Designing an antibody Fv against a YjgF family protein

How can an antibody grip a surface where charged side chains, nonpolar patches and exposed backbone lie side by side? Covering a nonpolar patch releases water, but each polar group buried with it needs a new partner. This is the problem posed by a site of helices and loops on the target, a putative translation initiation inhibitor of the YjgF family from Pseudomonadota. All structures and outcomes here are computed predictions, untested by experiment.

Target sequence: MYLAGQIAEDTDQDITGQTREVLGHIDCLLKEANSNKAHLLSVQIYISDMIHFPGMNAVWDSWVAEDNTPPRATVEAKLANPACLVEIVVIAAQRS

Starting design: VH: QVQLVESGGGLIQPGGSLRLSCAASGFTDGSGSMSWVRQAPGKGLEWVSVIFTSGTISYADSVKGRFTISRDNSKNTLYLQMNSLRAEDTAVYYCARIDQYSLAMAYWGQGTLVTVSS VL: QSALTQPPSASGSPGQSVTISCTGTSSDIGGYNVVSWYQQHPGKAPKLMIYEVSKRPSGVPDRFSGSKSGNTASLTVSGLQAEDEADYYCSSLDFKSYTYVFGGGTKLTVL

Co-folded model of the target and the binder:
């Protein structure tokens, strides 16, 4: 199962707030697809500037499933909206 | 409801070792990120160590190389192995659970007393 | 080791407002919106009062408010009540060292 890239709606937040919102969106979408973060297979993270990495990563470190830490790549990229600091694309296993 | 209970405190001589435990119950989303925070008698809070759900670990400089944080997920228990204890390690040791989104210490135990004295 | 700077004491009369400052650096308080405040009554465990600079957990009255400007966070207690007499600690994650830091604490006295 491939989810569309997730971004924050409230872009007035700093990187920790935007990451928190994006991971919350992913939690909801996985639940709708009869899955959860313990079934993540692949994670791609885009941040608008590498200065955001520590804040993004702190939220990630507290959110990720302990018994399934998925492969993750994080790269710097210009995002479509300059106010978006982070975008996350995930692939997850479904549970039928 | 949710509960954190520390144990393993006691009286120990300088240079000794002690292991603290923190039993977690009532949480529905796994072990969560966990932290140790200590408070010397009559003093303020001092952060000691954290273990995130990712497995990432950090220590305060004052304990680095002497203390080891770990967890046993099958028992929902957090540990702090304390070696080479010093008088300045005398404190009440709290365990705390970090909220998965806010990074704040949202739940606290009632603490266990460690006294390091000759 | 680093600590956040708080005044050691603050006081106010019932019904007044008191503001407690918490000053750090650009790597902790000034870094991201990851500032929390804890209340501790004598002999009790700390209780989370404010997270993410200005948010309140369920059950914390709205007379507790938080803010941040630059490297200084502030906790304001309005409508001061006798039960507010306690020690208050600020905390942040230091993103340079990836460690938590606490302030030295402020003893709030209700006169």
């Amino acid at each position: 199962m491939y989810l569309a890239g997730q971004i924050a709606e409230d872009t007035d937040q700093d990187i920790t707030g935007q990451t928190r919102e994006v991971l919350g969106h992913i939690d909801c979408l996985l639940k709708e697809a009869n899955s959860n973060k313990a079934h993540l297979l692949s994670v791609q993270i885009y941040i608008s500037d590498m200065i955001h990495f520590p804040g993004m990563n702190a939220v990630w470190d507290s959110w990720v499933a302990e018994d399934n830490t998925p492969p993750r790549a994080t790269v710097e990229a210009k995002l479509a909206n300059p106010a978006c600091l982070v975008e996350i694309v995930v692939i997850a296993a479904q549970r039928s | 409801q949710v509960q954190l209970v520390e144990s393993g405190g006691g009286l120990i001589q300088p240079g000794g070792s002690l292991r603290l435990s923190c039993a977690a119950s009532g949480f529905t989303d796994g072990s969560g990120s966990m932290s140790w925070v200590r408070q010397a008698p009559g003093k303020g809070l001092e952060w000691v160590s954290v273990i995130f759900t990712s497995g990432t670990i950090s220590y305060a400089d004052s304990v680095k190389g002497r203390f080891t944080i770990s967890r046993d997920n099958s028992k929902n228990t957090l540990y702090l192995q304390m070696n080479s204890l010093r008088a300045e390690d005398t404190a009440v040791y709290y365990c705390a659970r970090i909220d998965q989104y806010s990074l704040a210490m949202a739940y606290w135990g009632q603490g266990t007393l460690v006294t390091v004295s000759s | 080791q680093s600590a956040l700077t708080q005044p050691p004491s603050a006081s106010g009369s019932p019904g007044q407002s008191v503001t407690i400052s918490c000053t750090g650096t650009s790597s902790d308080i000034g870094g991201y919106n990851v500032v929390s405040w804890y209340q501790q009554h004598p002999g009790k465990a700390p209780k989370l009062m404010i997270y993410e600079v200005s948010k309140r957990p369920s059950g914390v009255p709205d007379r507790f408010s938080g803010s941040k400007s630059g490297n200084t966070a502030s906790l304001t207690v309005s409508g001061l009540q006798a039960e507010d007499e306690a020690d208050y600690y600020c905390s942040s994650l230091d993103f340079k060292s990836y460690t938590y830091v606490f302030g030295g604490g402020t003893k709030l006295t209700v006169l």

Binder residues are marked VH or VL, and unmarked residues belong to the target. Numbering runs sequentially along each chain, without an antibody scheme. At the start, VH CDR-H1 and CDR-H2 face D61, S62 and E66, CDR-H3 reaches R20, A58 and W63, and VL covers D14 to T16 and the helix around G55. Each variant is made from, and compared with, the best design so far, called the template.

1. Problem: What follows from VH Y101R and VH L103I, both in CDR-H3? Solution: The variant ranks far worse, and the template stays. VH Y101 lies against R20 and W63 and hydrogen-bonds to D27, while VH L103 covers A58 and V59. The variant cannot be placed reliably on the target. An arginine beside R20 may be repelled, but the differently branched isoleucine could also contribute.

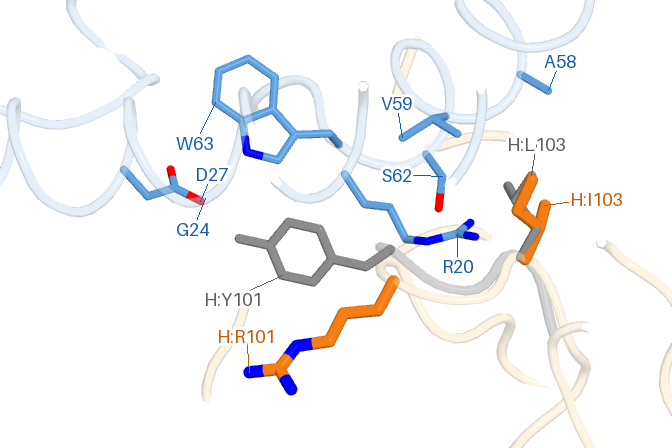
VH Y101R and VH L103I near R20, D27, A58 and W63, with old side chains gray, new ones orange and target residues blue. Here and below, any dashes link polar atoms that lie close in one sampled model; the text goes by what most predictions agree on, which may be fewer bonds.

2. Problem: How does VH S31L in CDR-H1 fare? Solution: The predicted effect is positive, and this variant becomes the template. Serine hydrogen-bonds to E66, and leucine, which has no hydroxyl, does so through its backbone. A polar side chain therefore seems unnecessary here, although the contacts do not explain the gain.

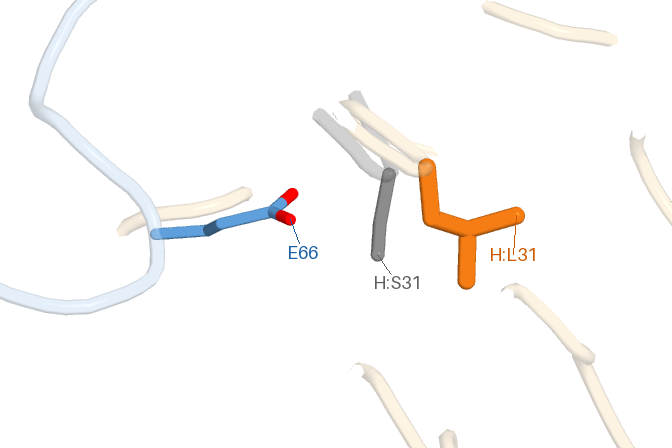
VH S31L beside E66.

3. Problem: What happens when CDR-H2 takes VH F52N and VH S54K? Solution: The result ranks far worse and is discarded. The phenylalanine rests on D61 and S62, whereas asparagine only grazes D61. Lysine forms a salt bridge to D61, but the serine's hydrogen bonds disappear, as do those from VH T53 to the backbone of D61 and V64. A charge pair apparently cannot replace this close fit.

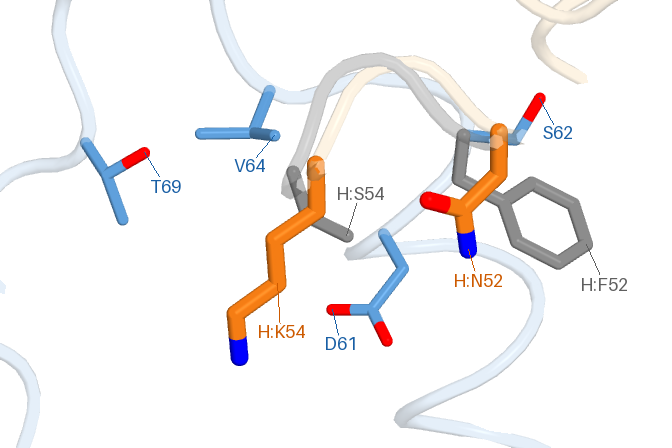
VH F52N and VH S54K with D61, S62 and V64.

4. Problem: What is the effect of VH S33D in CDR-H1 with VH L103Y in CDR-H3? Solution: The prediction is strongly negative. In the template, VH S33 sits at the edge of D61 and S62, and VH L103 rests on A58. No dependable pose emerges for the variant. Aspartate may repel D61, tyrosine may crowd the helix, or both.

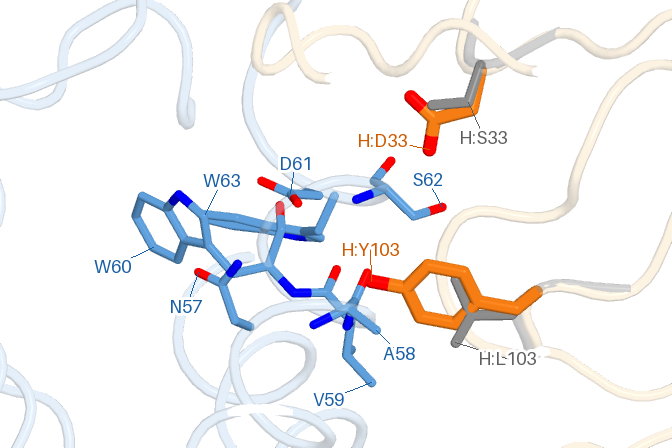
VH S33D and VH L103Y laid onto the template's pose, near A58, D61 and S62.

5. Problem: Does VH L31P help or hurt CDR-H1? Solution: It ranks worse, so leucine stays. The backbone hydrogen bond from VH L31 to E66 is lost, along with that of neighbouring VH G32. Proline has no amide hydrogen to donate and restricts the shape of a loop, which plausibly accounts for these losses.

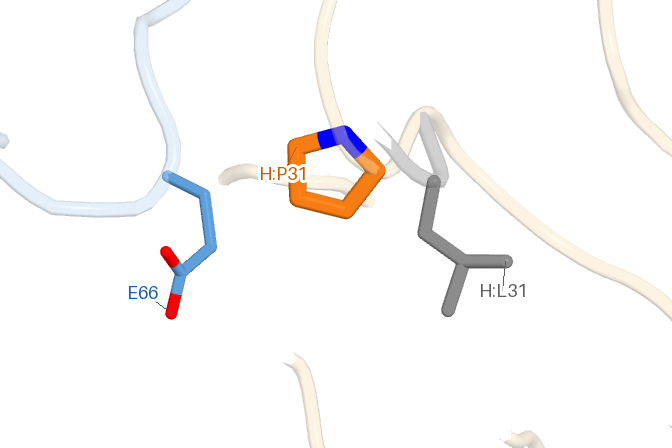
VH L31P beside E66.

6. Problem: Where do VH Y101L in CDR-H3 and VL F95M in CDR-L3 leave the design? Solution: It ranks better, and both mutations enter the template. Leucine gives up the tyrosine's hydrogen bond to D27 but still lies against R20 and W63, and the backbones of VH L101 and VH S102 now hydrogen-bond to R20. Methionine covers P54, G55 and A58 as phenylalanine does, while VL Y32 loses its bond to the I51 backbone. The smaller leucine may let its loop settle against R20, though neither mutation is tested alone.

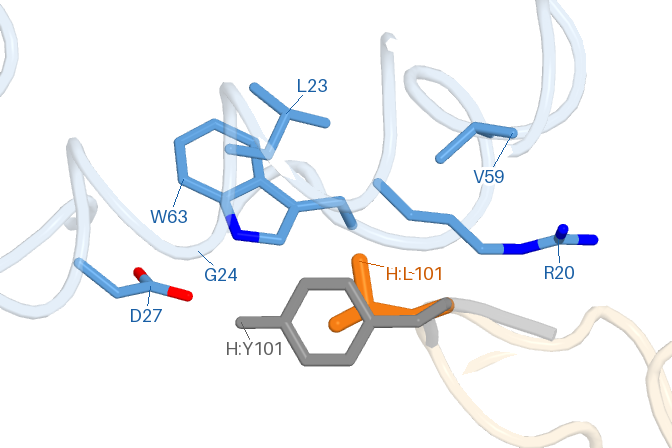
VH Y101L among R20, L23, D27 and W63.

7. Problem: What does VH G30F do in CDR-H1? Solution: Its predicted effect is negative. Phenylalanine leans on E66, which glycine hardly reaches, but VH G32 loses its backbone bond to E66 and VH T53 loses bonds to the backbone of D61 and V64. The added bulk seems to displace its neighbours.

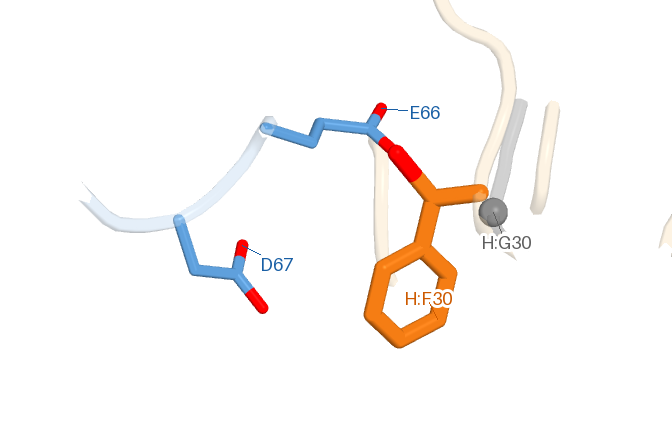
VH G30F with E66 and D67.

8. Problem: How does the design respond to VH I98L in CDR-H3 and VL N33D in CDR-L1? Solution: The predicted effect is positive, and both are carried forward. Either side chain at VH 98 only skims S62. VL D33 keeps the backbone hydrogen bonds to D14 and R20, but loses the asparagine's additional bond to D14 and sets a like charge beside it. VH D99 also loses its backbone bond to S62. These contacts leave the improvement unexplained.

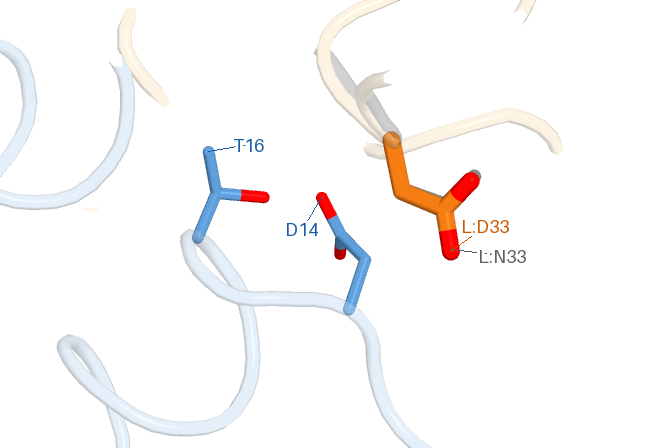
VL N33D next to D14 and T16.

9. Problem: What comes of VL Y32R in CDR-L1? Solution: This variant ranks far worse. The tyrosine ring lies across I15, T16 and G55, and with arginine the model finds no convincing arrangement. That uncharged patch probably suits a broad ring better than a flexible, charged chain.

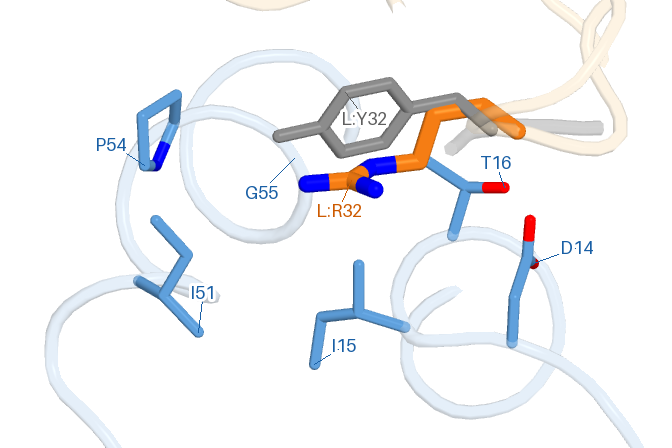
VL Y32R with I15, T16 and G55.

10. Problem: How do VH T53S in CDR-H2 and VL L93E in CDR-L3 perform? Solution: Together they rank far worse. Serine keeps the main-chain pairing with D61, but trades the threonine's further bonds to the backbone of D61 and V64 for bonding to that of S62, and no longer rests on E66. VL 93 hardly meets A58 in either form, and VL D33 loses its bond to R20. Threonine's methyl may orient its hydroxyl, though the new glutamate charge could be costly too.

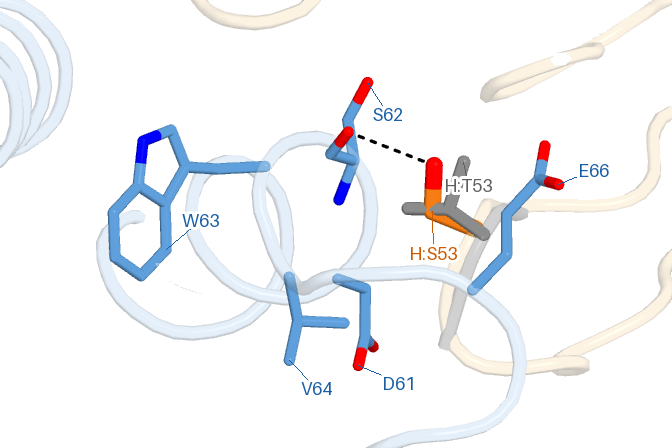
VH T53S with D61, S62, V64 and E66.

11. Problem: What happens with VH D99N in CDR-H3? Solution: The predicted effect is strongly negative. Aspartate makes only glancing contact with S62, yet swapping it for its neutral amide leaves no trustworthy pose. Target contacts do not account for this; perhaps the carboxylate supports the loop's own shape.

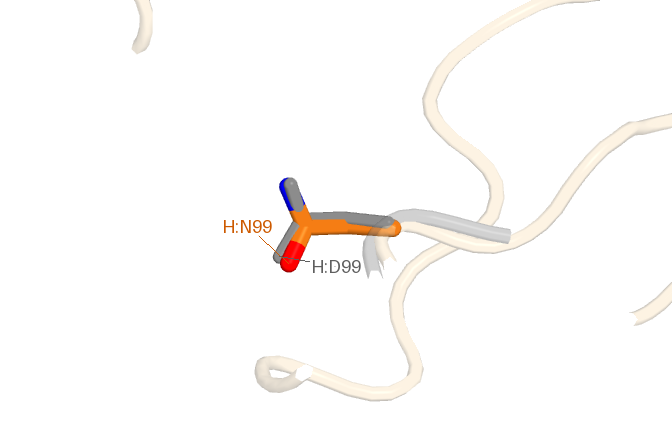
VH D99N, with no target residue near enough to draw.

12. Problem: What results from VH Q100L in CDR-H3 plus VL D33F in CDR-L1? Solution: The pair ranks far worse. VH Q100 bonds to S62 through its backbone, whereas leucine merely brushes M50. Phenylalanine finds no stable contact to replace those of VL D33 with D14 and R20, and VH T53 loses bonds to the target backbone. Together the nonpolar replacements appear to shift the binder.

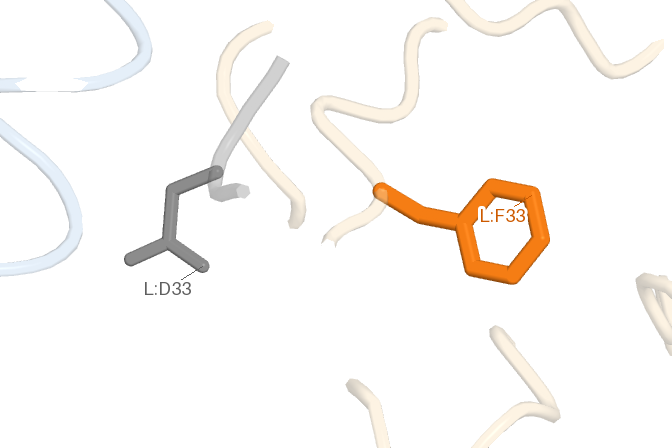
VL D33F, with the template laid onto the variant's pose and no target residue near enough to draw.

13. Problem: How does VL Y98F in CDR-L3 compare with the template? Solution: It ranks worse. Both rings sit on A58, but only tyrosine hydrogen-bonds to D61. Because the mutation removes just the hydroxyl, that bond is the likely source of the difference.

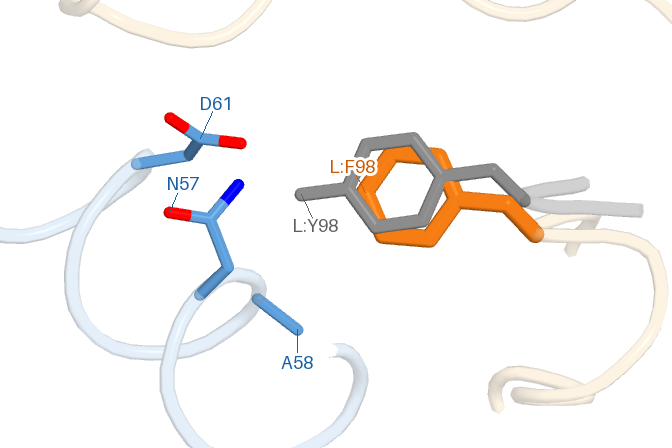
VL Y98F near N57, A58 and D61.

14. Problem: What do VH G32D in CDR-H1 and VL Y32H in CDR-L1 bring? Solution: Their predicted effect is negative. VH 32 stays at the fringe of E66, now with a like charge. Histidine keeps the tyrosine's contact with T16 but misses I15 and G55, and hydrogen bonds rearrange around VH T53 and VL D33. The smaller ring may cover too little, although the aspartate could share the blame.

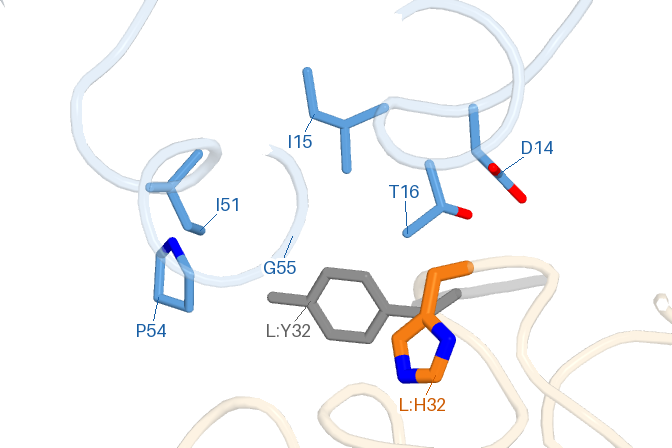
VL Y32H with I15, T16 and G55.

15. Problem: Which way does VH S102I in CDR-H3 move the ranking? Solution: The variant ranks worse. The serine's backbone hydrogen-bonds to R20, while isoleucine only brushes R20 and S62. Bonds from VH S33 to S62 and VH N73 to D67 also vanish. A bulky, branched side chain may keep this backbone from approaching R20.

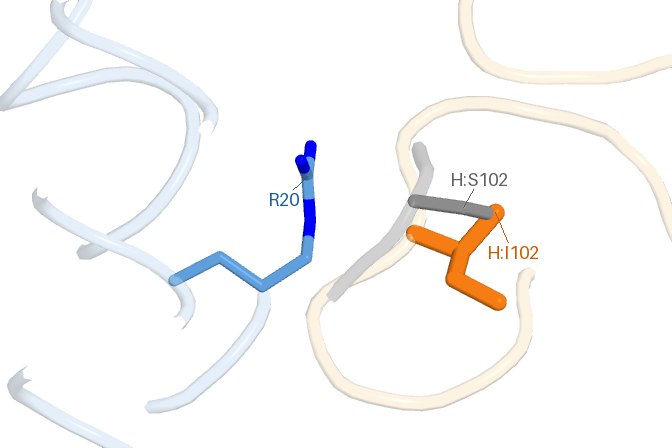
VH S102I beside R20.

16. Problem: What does VH T53H mean for CDR-H2? Solution: A large negative effect is predicted. Histidine keeps the main-chain pairing with D61 and makes contacts all along S62 to E66, but the threonine's additional bond to the D61 backbone goes, and framework residue VH N73 loses E66 and D67. The ring may wedge the neighbouring framework away, so wider contact need not mean a better fit.

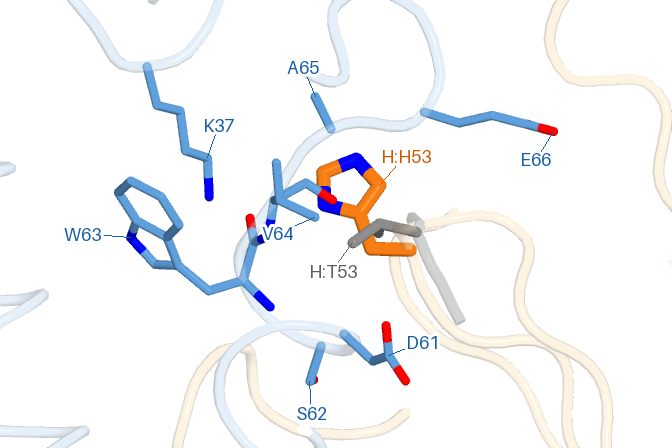
VH T53H with K37 and the stretch from D61 to E66.

17. Problem: How does CDR-H2 fare with VH S54K and VH T56M? Solution: The variant ranks far worse and is not kept. In the template, VH S54 hydrogen-bonds to D61 and VH T56 lies just within its reach. The variant docks differently, with lysine forming a salt bridge to E76 and methionine resting on I51. Both variants containing VH S54K lose the serine's bonds to D61, which suggests that lysine fits poorly, though neither isolates it.

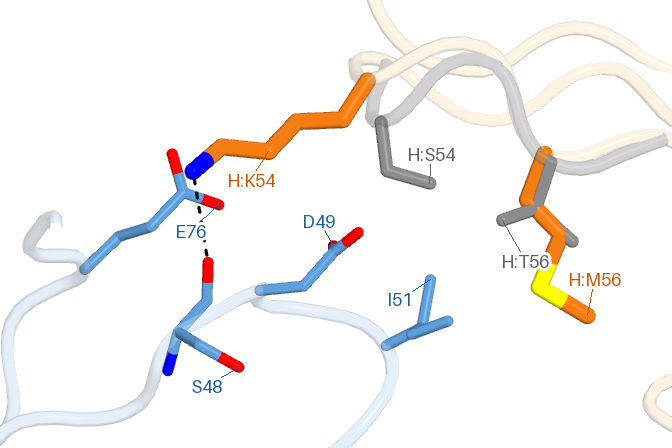
VH S54K and VH T56M near S48, D49, I51 and E76, with the template laid onto the variant's pose.

The best design is variant 8, which carries VH S31L, VH I98L, VH Y101L, VL N33D and VL F95M. It ranks far better than the start, and its interface is predicted with confidence.

Final design: VH: QVQLVESGGGLIQPGGSLRLSCAASGFTDGLGSMSWVRQAPGKGLEWVSVIFTSGTISYADSVKGRFTISRDNSKNTLYLQMNSLRAEDTAVYYCARLDQLSLAMAYWGQGTLVTVSS VL: QSALTQPPSASGSPGQSVTISCTGTSSDIGGYDVVSWYQQHPGKAPKLMIYEVSKRPSGVPDRFSGSKSGNTASLTVSGLQAEDEADYYCSSLDMKSYTYVFGGGTKLTVL

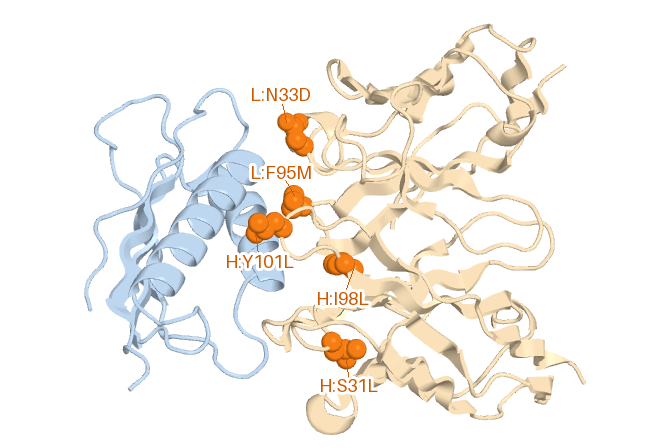
The whole final complex, with the target pale blue, the binder pale orange and side chains that differ from the start as orange spheres.

What, then, does this target want? Along D61 to E66, the predictions favor a close fit of backbone and small hydroxyl side chains: threonine at VH 53 and serine at VH 54, beside the ring of VH F52. VL Y98 adds its hydroxyl at D61, and framework residue VH R71 pairs with E66. At VH 31, leucine is preferred to serine or proline.

Around R20, the favored design offers backbone hydrogen bonds from VH L101, the small VH S102 and VL D33, with a salt bridge from VL E52. Uncharged side chains cover the remaining patches: VH L101 on L23 and W63, VH L103 on A58, VL M95 on P54, G55 and A58, and the broad ring of VL Y32 on I15, T16 and G55.

The predictions disfavor arginine at VL 32, extra bulk at VH 30, VH 53 and VH 102, and loss of the VL Y98 hydroxyl. They also favor keeping aspartate at VH 99, although it scarcely meets the target. New charges at VH 33, VH 54 and VH 101 deserve caution, though that evidence comes only from paired mutations.